Scientist: The target is signal peptidase I from Paenibacillus, an enzyme that cuts signal peptides from exported proteins. The binder is an 85-residue miniprotein. Here are both sequences.
Target: MKFFLISLLTLSLLAGCTDSNSIIEDADTLEKVEIIKDPPANYLKIKFYSDQMFEQYIYLIHGYSIVDTNDKNFKRGDVVYYKTPHFDHSFNPKLNPPENSIARIIALPGEKVSMKDYQIYVNGSKLDTFYGKYPYPSDYSKVDSDMKEVKVPDDCFFIIGDNWWRSIDSTLFGPIESQKLIGKVIGVTK
Starting binder: MIKMLPADFEDKTIYIFVTDDDETKAFKSTSNPPNNQKGGGIDVEEISLSEALKEILPYLDEEDLEELKEFLGLDEEEILEIAEE

The predicted pose of the binder on its target:
């Protein structure tokens, strides 16, 4: 609709001033899960079957996640192995949170995170990454499209499983203390 | 190279994989209440192919069964025999 776009372009001259502040990208985080044949001996090798992350077949068929417990420099997009915090889940008595789990870091200490129309925003900027929007319209009835803004405390992260309705994460228990992050999941093995 | 066949039900998903070496692996992922937008599918366990087939066969139509036969490289009699193990 070229004539309609022309009308929006005259209005978007003002929006051009904000383009650099409206989008967060992540070129360094790969969607592909690494298969590690000979993991370093000082990394954890945990038996963990997971279908809450993208490429769930990799996590299932290989059966072990390799966790780097020494590098605590967590960044957005990292998958972390964590100890599940205690939280009130009396709203669903059938819920059985696992003692440990994995999820992706979405927001860093001191940031603000929100969702609108299945899209994650960090500090008001669109998270324009493969993990920043829920990609399965057929599952929209299973997930909340929106989440009110949460301020992440200075000693916390906000973590979300890639497949939102399959995951117990910060959308239920809120920001997670950095001390509950055991390490980075860097890949899988047999 | 690794092939996956997911079978989704109201309260569970059965995954069947065929690896590069023609081995099969199967998993059962259970969902806590389907109306709960959080916490579904938190239990995943490895199961035998026999157990996986028991879970899915009663619900397959003819098209699904033909897909399963092609996926496993087995005929219907072989599939039924494995399911009864």
């Amino acid at each position: 609709m070229k004539f309609f776009l022309i009308s929006l372009l005259t209005l978007s001259l003002l929006a051009g001033c904000t383009d650099s502040n409206s989008i967060i990208e992540d070129a360094d985080t790969l969607e592909k899960v690494e298969i590690i044949k000979d993991p370093p001996a000082n990394y954890l090798k945990i038996k963990f079957y997971s279908d809450q992350m993208f490429e769930q077949y990799i996590y299932l068929i290989h059966g072990y996640s390799i966790v780097d417990t020494n590098d605590k420099n967590f960044k957005r997009g990292d998958v972390v192995y964590y100890k599940t915090p205690h939280f009130d889940h009396s709203f669903n008595p059938k819920l059985n949170p696992p003692e440990n789990s994995i999820a992706r870091i979405i927001a860093l200490p001191g940031e603000k995170v929100s969702m609108k129309d299945y899209q994650i925003y960090v500090n008001g900027s669109k998270l324009d990454t493969f993990y920043g929007k829920y990609p399965y319209p057929s599952d929209y009835s299973k997930v909340d499209s929106d989440m009110k803004e949460v301020k992440v405390p200075d000693d916390c992260f906000f973590i979300i499983g890639d497949n939102w309705w399959r995951s117990i994460d910060s959308t239920l228990f809120g920001p997670i203390e950095s001390q509950k992050l055991i390490g980075k999941v860097i890949g899988v093995t047999k | 190279m690794i092939k996956m066949l997911p079978a989704d039900f109201e309260d569970k998903t059965i995954y069947i994989f065929v690896t590069d070496d023609d081995e099969t692996k199967a998993f059962k992922s259970t969902s806590n209440p389907p109306n709960n937008q959080k916490g579904g599918g938190i239990d995943v366990e490895e199961i035998s192919l026999s157990e996986a087939l028991k879970e899915i066969l009663p619900y397959l139509d003819e098209e699904d069964l033909e897909e399963l036969k092609e996926f496993l490289g087995l005929d219907e009699e072989e599939i039924l025999e494995i399911a009864e193990e």
How does the starting design sit?

Colleague: All structures and outcomes here are computed; nothing has been measured, so real binding is unknown. In the model, the binder's strands lie against a target helix: binder Phe17 packs on target Tyr57, Leu60 and Ile61, while binder Tyr15 hydrogen-bonds to target Asp51. Binder Phe27 and Val44 pack on target Tyr49. A binder loop, residues 31 to 42, reaches a second patch. There, binder Lys38 hydrogen-bonds to target Thr171, Gly40 pairs backbone to backbone with target Trp165, and Ile42 packs on target Asn96 and Ile168.

Scientist: The first candidate pairs two mutations, F17W on a strand and I42V in the loop. What happens?

Colleague: It is predicted to bind more weakly than the start, so the start remains the running best. Phe17 and Ile42 both make greasy contacts, on target Tyr57, Leu60 and Ile61 and on target Asn96 and Ile168. The model can't place either replacement reliably. Perhaps the larger tryptophan or the smaller valine fits less well, but the pair doesn't show which matters.

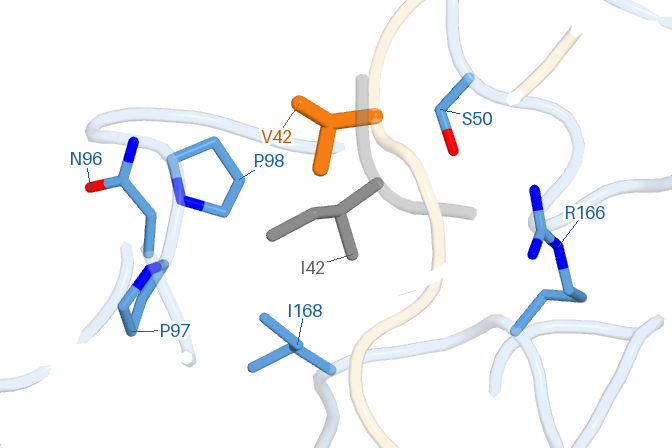
I42V in the binder, old side chain gray and new one orange, with target residues Ser50, Asn96, Pro97, Pro98, Arg166 and Ile168 in blue. Only one of the repeated predictions is pictured each time, with dashes for its possible hydrogen bonds; the description keeps to bonds found in a majority of the models.

Scientist: Next is G40A, alone in the loop. How does it fare?

Colleague: It is predicted to improve binding, and it becomes the running best. Ala40 keeps glycine's backbone pairing with target Trp165, packs on Trp165 and Arg166, and adds a hydrogen bond from its own backbone to Arg166. The likely benefit is a small greasy side chain where glycine has none. The pose also shifts: binder Val18 now packs on target Tyr57, Leu60 and Ile61, while Tyr15 loses its bond to Asp51 and Ile2 leaves Ile61.

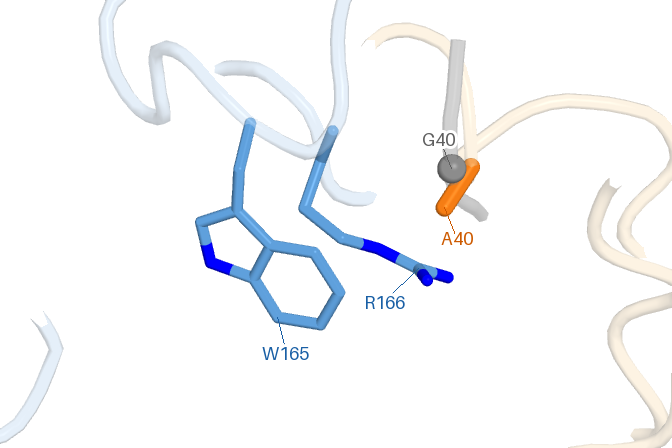
G40A in the binder, beside target residues Trp165 and Arg166.

Scientist: With G40A in place, what do V18I and G39T do together?

Colleague: The candidate ranks lower, and neither mutation is kept. Before the change, Val18 packs on target Tyr57, Leu60 and Ile61, and Gly39 pairs with target Trp165 through its backbone. Neither new side chain has a trustworthy position. Threonine may crowd a spot where glycine has no side chain, but V18I could contribute too.

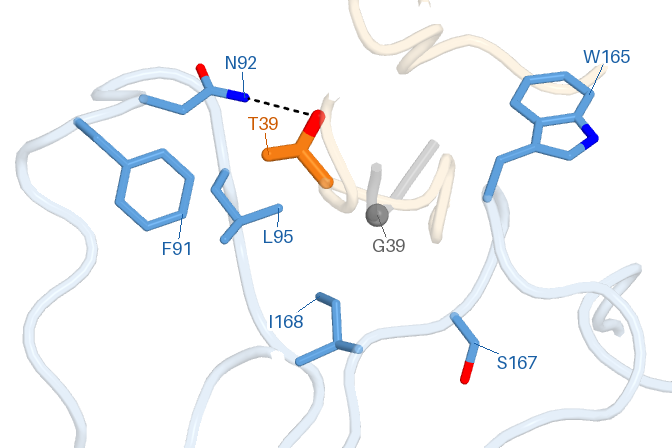
G39T in the binder, with target residues Phe91, Asn92, Leu95, Trp165, Ser167 and Ile168.

Scientist: And I16K on the strand with N32Y in the loop?

Colleague: This pair is predicted to weaken binding by a large margin, so the running best stands. Ile16 only grazes target Asp51, Leu60 and Arg166, and Asn32 packs on target Leu95. The new residues have no dependable placement. Lysine does bring a positive charge near Arg166, which may repel it, but the damage can't be assigned to either mutation.

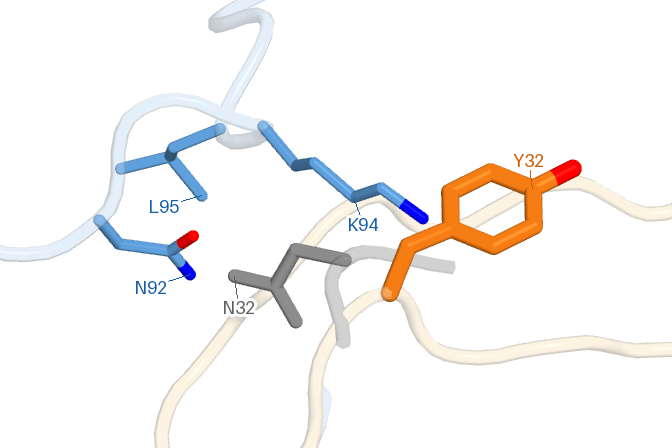
N32Y in the binder, near target residues Asn92, Lys94 and Leu95.

Scientist: The next candidate combines P33I in the loop with V44I on a strand. Where does it land?

Colleague: It is predicted to stabilize the complex, and both mutations join G40A in the running best. Pro33 had only a marginal touch on target Asn92; Ile33 packs on target Lys94 and Leu95. Val44 packed on target Tyr49 alone, whereas Ile44 also reaches Ser50, Asp51 and Leu60. The added greasy surface probably helps, though the two gains can't be separated. The pose shifts again: Tyr15 regains its bond to Asp51, Phe17 regains Tyr57, and Val18 loses its contacts.

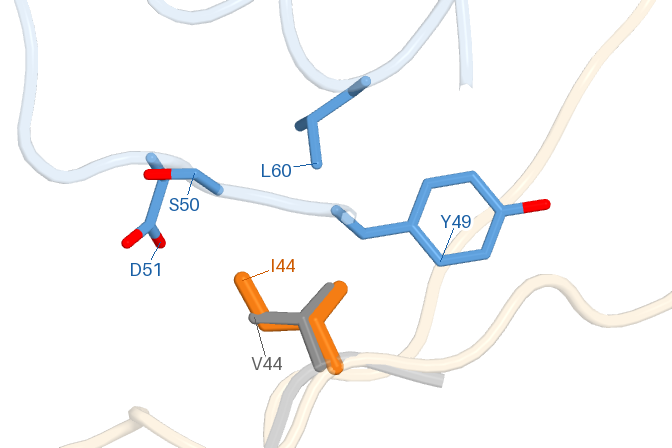
V44I in the binder, facing target residues Tyr49, Ser50, Asp51 and Leu60.

Scientist: Now two loop mutations, N32D and N36H. What do they do?

Colleague: Together they are predicted to impair binding severely, and neither is carried forward. Asp32 still packs on target Lys94, as Asn32 does. His36 makes only slight contact with target Lys142 and Trp165, where Asn36 packs on Lys142. That loss may contribute, but an acid beside a lysine ought to be welcome, so the contacts don't fully explain the drop.

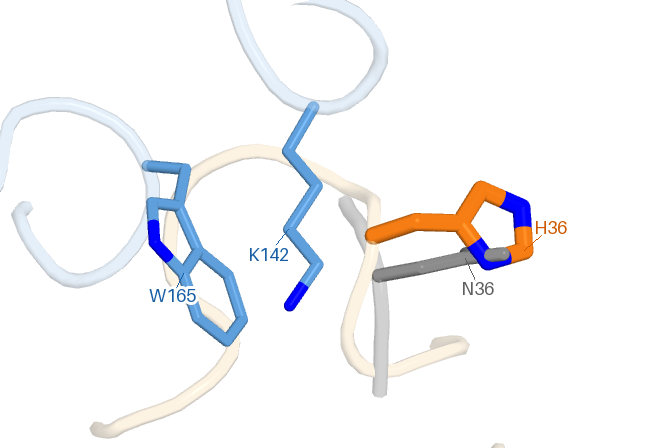
N36H in the binder, with target residues Lys142 and Trp165.

Scientist: What about S31V, a single loop mutation?

Colleague: It ranks far lower, so Ser31 stays. Ser31 has no steady contact with the target, and the model doesn't settle on a position for Val31. Nothing in the contacts explains so large a loss.

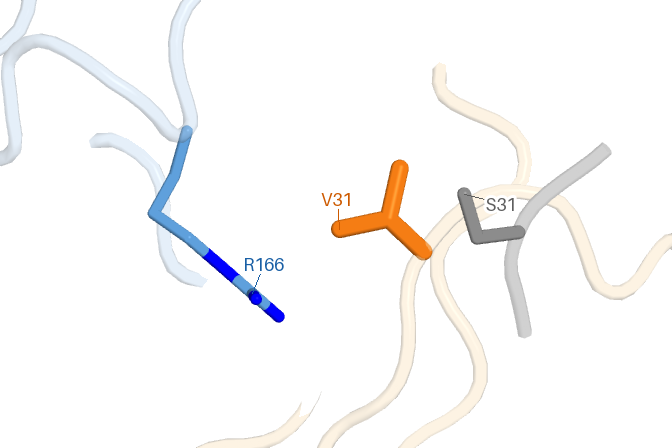
S31V in the binder, with target residue Arg166.

Scientist: And P6K, on the first strand?

Colleague: Predicted binding is essentially unchanged, and the running best stays as it is. Neither Pro6 nor Lys6 steadily touches the target, which fits the flat result. Elsewhere, binder Lys25 trades its packing on target Ile61 for a hydrogen bond to that residue's backbone, and binder Gln37 loses its bond to target Asn92.

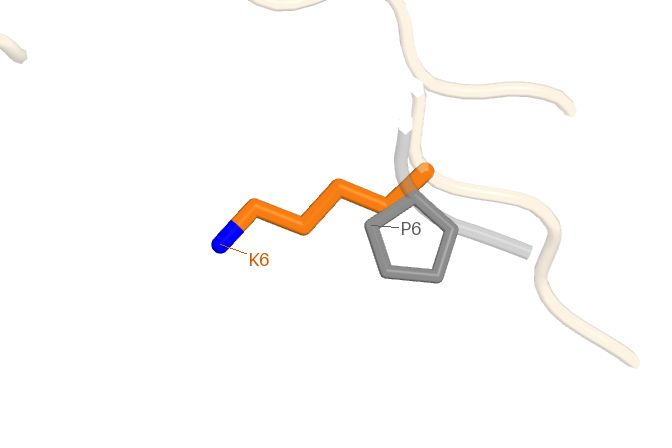
P6K in the binder, with no target residue close enough to be drawn.

Scientist: G39T returns, this time with I42T. Does the running best hold?

Colleague: Yes; the double mutant is predicted to destabilize the complex strongly. Gly39 gives up a residue whose backbone pairs with target Trp165, and Ile42 one that packs on target Pro98 and Ile168. Neither threonine is placed with confidence. A more polar side chain at 42 probably suits that greasy contact less well, but this candidate can't divide the blame.

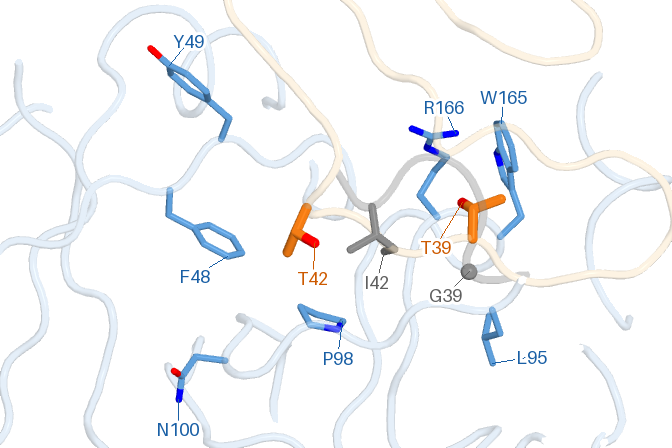
I42T and G39T in the binder, with target residues Phe48, Tyr49, Leu95, Pro98, Asn100, Trp165 and Arg166.

Scientist: Then take G39T by itself. What does it do?

Colleague: Alone, it is predicted to bind much more weakly, so Gly39 is retained. The mutation is damaging on its own in this background, without help from position 42. The backbone pairing with target Trp165 is no longer reliably modelled, and the likeliest reason is that threonine's bulk doesn't fit there.

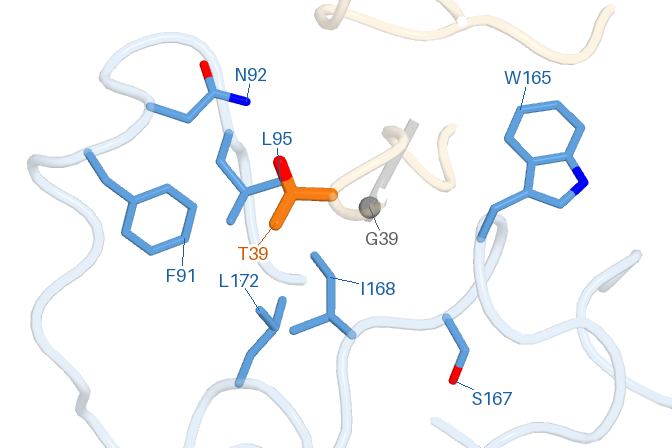
G39T in the binder, with target residues Phe91, Asn92, Leu95, Trp165, Ser167, Ile168 and Leu172.

Scientist: N36T also tests the loop one position at a time. Its outcome?

Colleague: It ranks much lower, and Asn36 stays. Asn36 packs on target Lys142; Thr36 only brushes Lys142 and Trp165. The weaker contact may play a part, but it seems too small a change to account for the whole drop.

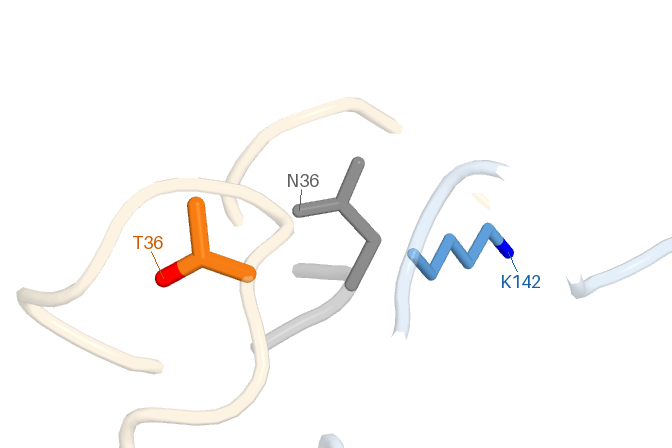
N36T, with the old binder laid onto the new pose, near target residue Lys142.

Scientist: E67I is out on the second helix. Does it register at all?

Colleague: It does: it is predicted to weaken binding, so Glu67 is kept. Neither side chain steadily touches the target. The pose shifts, however, with Tyr15 losing its bond to target Asp51 and Phe17 losing Tyr57, while Val18 gains Tyr57, Leu60 and Ile61. Why such a distant mutation would cause this isn't clear from the contacts.

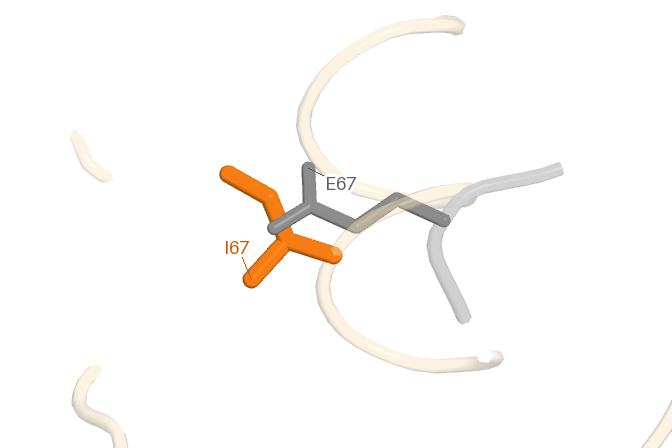
E67I in the binder, with no target residue close enough to be drawn.

Scientist: What does N32D do without N36H?

Colleague: It still ranks lower, and Asn32 remains. Asp32 keeps the packing on target Lys94, so the favorable pairing of charges doesn't bring a predicted gain. The pose moves, costing Tyr15 its bond to Asp51 and Phe17 its contact with Tyr57, though Ile2 and Val18 pick up contacts on the same helix. The cause remains unclear.

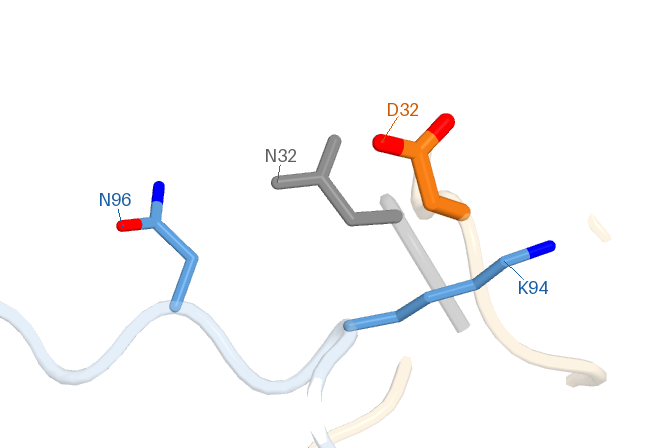
N32D in the binder, with target residues Lys94 and Asn96.

Scientist: M4I, on the first strand, is next. How does it compare?

Colleague: It is predicted to bind more tightly, and M4I joins the running best. Met4 barely met target Gln56, while Ile4 packs on target Tyr57, a greasy contact that plausibly helps. Other contacts rearrange: binder Thr13 takes over the hydrogen bond to target Arg166 from Ser29, and Lys38 and Gly39 gain contact with Ser167. Ile33 loses Lys94, and Asn36 loses Lys142.

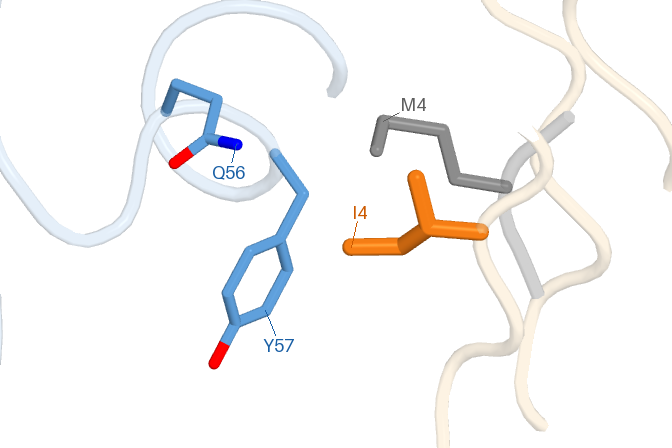
M4I in the binder, with target residues Gln56 and Tyr57.

Scientist: And V18I together with S31V?

Colleague: That pair is predicted to impair binding badly, and neither is adopted. Neither original residue steadily touches the target in the running best, and neither replacement is placed reliably. S31V was already harmful alone, so it may account for much of this; V18I remains unresolved.

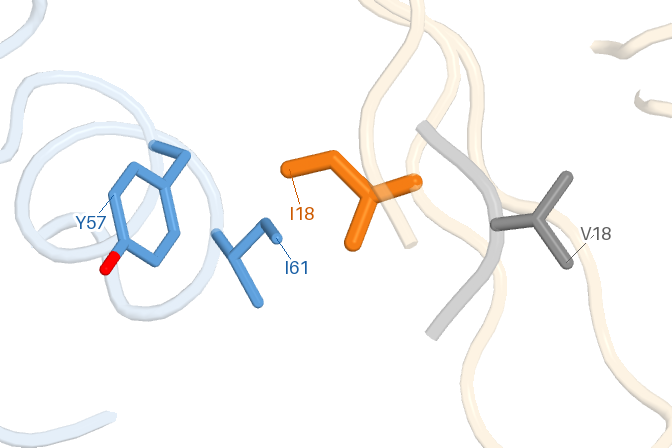
V18I, with the variant laid onto the earlier design's pose, near target residues Tyr57 and Ile61.

Scientist: So which design ends up on top?

Colleague: The one carrying G40A, P33I, V44I and M4I, which ranks far above the start.
Final binder: MIKILPADFEDKTIYIFVTDDDETKAFKSTSNIPNNQKGAGIDIEEISLSEALKEILPYLDEEDLEELKEFLGLDEEEILEIAEE
Its modelled interface is confident. Binder Lys38 forms a salt bridge with target Asp169 and hydrogen-bonds to Thr171, and Gly39 pairs through its backbone with Trp165 and Ser167.

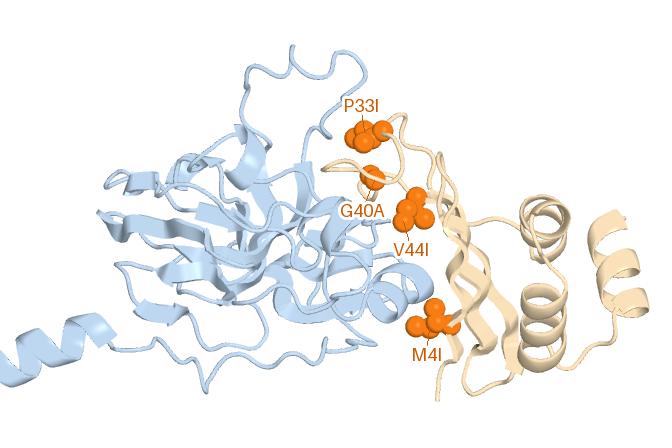
The whole final complex, target pale blue and binder pale orange, with side chains that differ from the start as orange spheres.

Scientist: What does this target want from a binder?

Colleague: The predictions favor greasy side chains against the helix bearing target Tyr57, Leu60 and Ile61. Phe17 serves there, isoleucine beats methionine at 4, and Ile44 extends the contact, though its benefit was seen only alongside Ile33. Tyr15 adds a polar anchor at Asp51.

In the loop, they favor glycine at 39, alanine over glycine at 40, and a lysine at 38 facing Asp169. Keeping isoleucine at 42 looks sensible, although its replacements were never tested alone. Asn32, Ser31 and Asn36 are best left alone: aspartate, valine and threonine, respectively, each lowered the ranking singly, for reasons the contacts don't fully show. Avoid bulk at 39, and don't assume that a residue away from the interface is free to change: position 6 tolerated lysine, but position 67 did not tolerate isoleucine.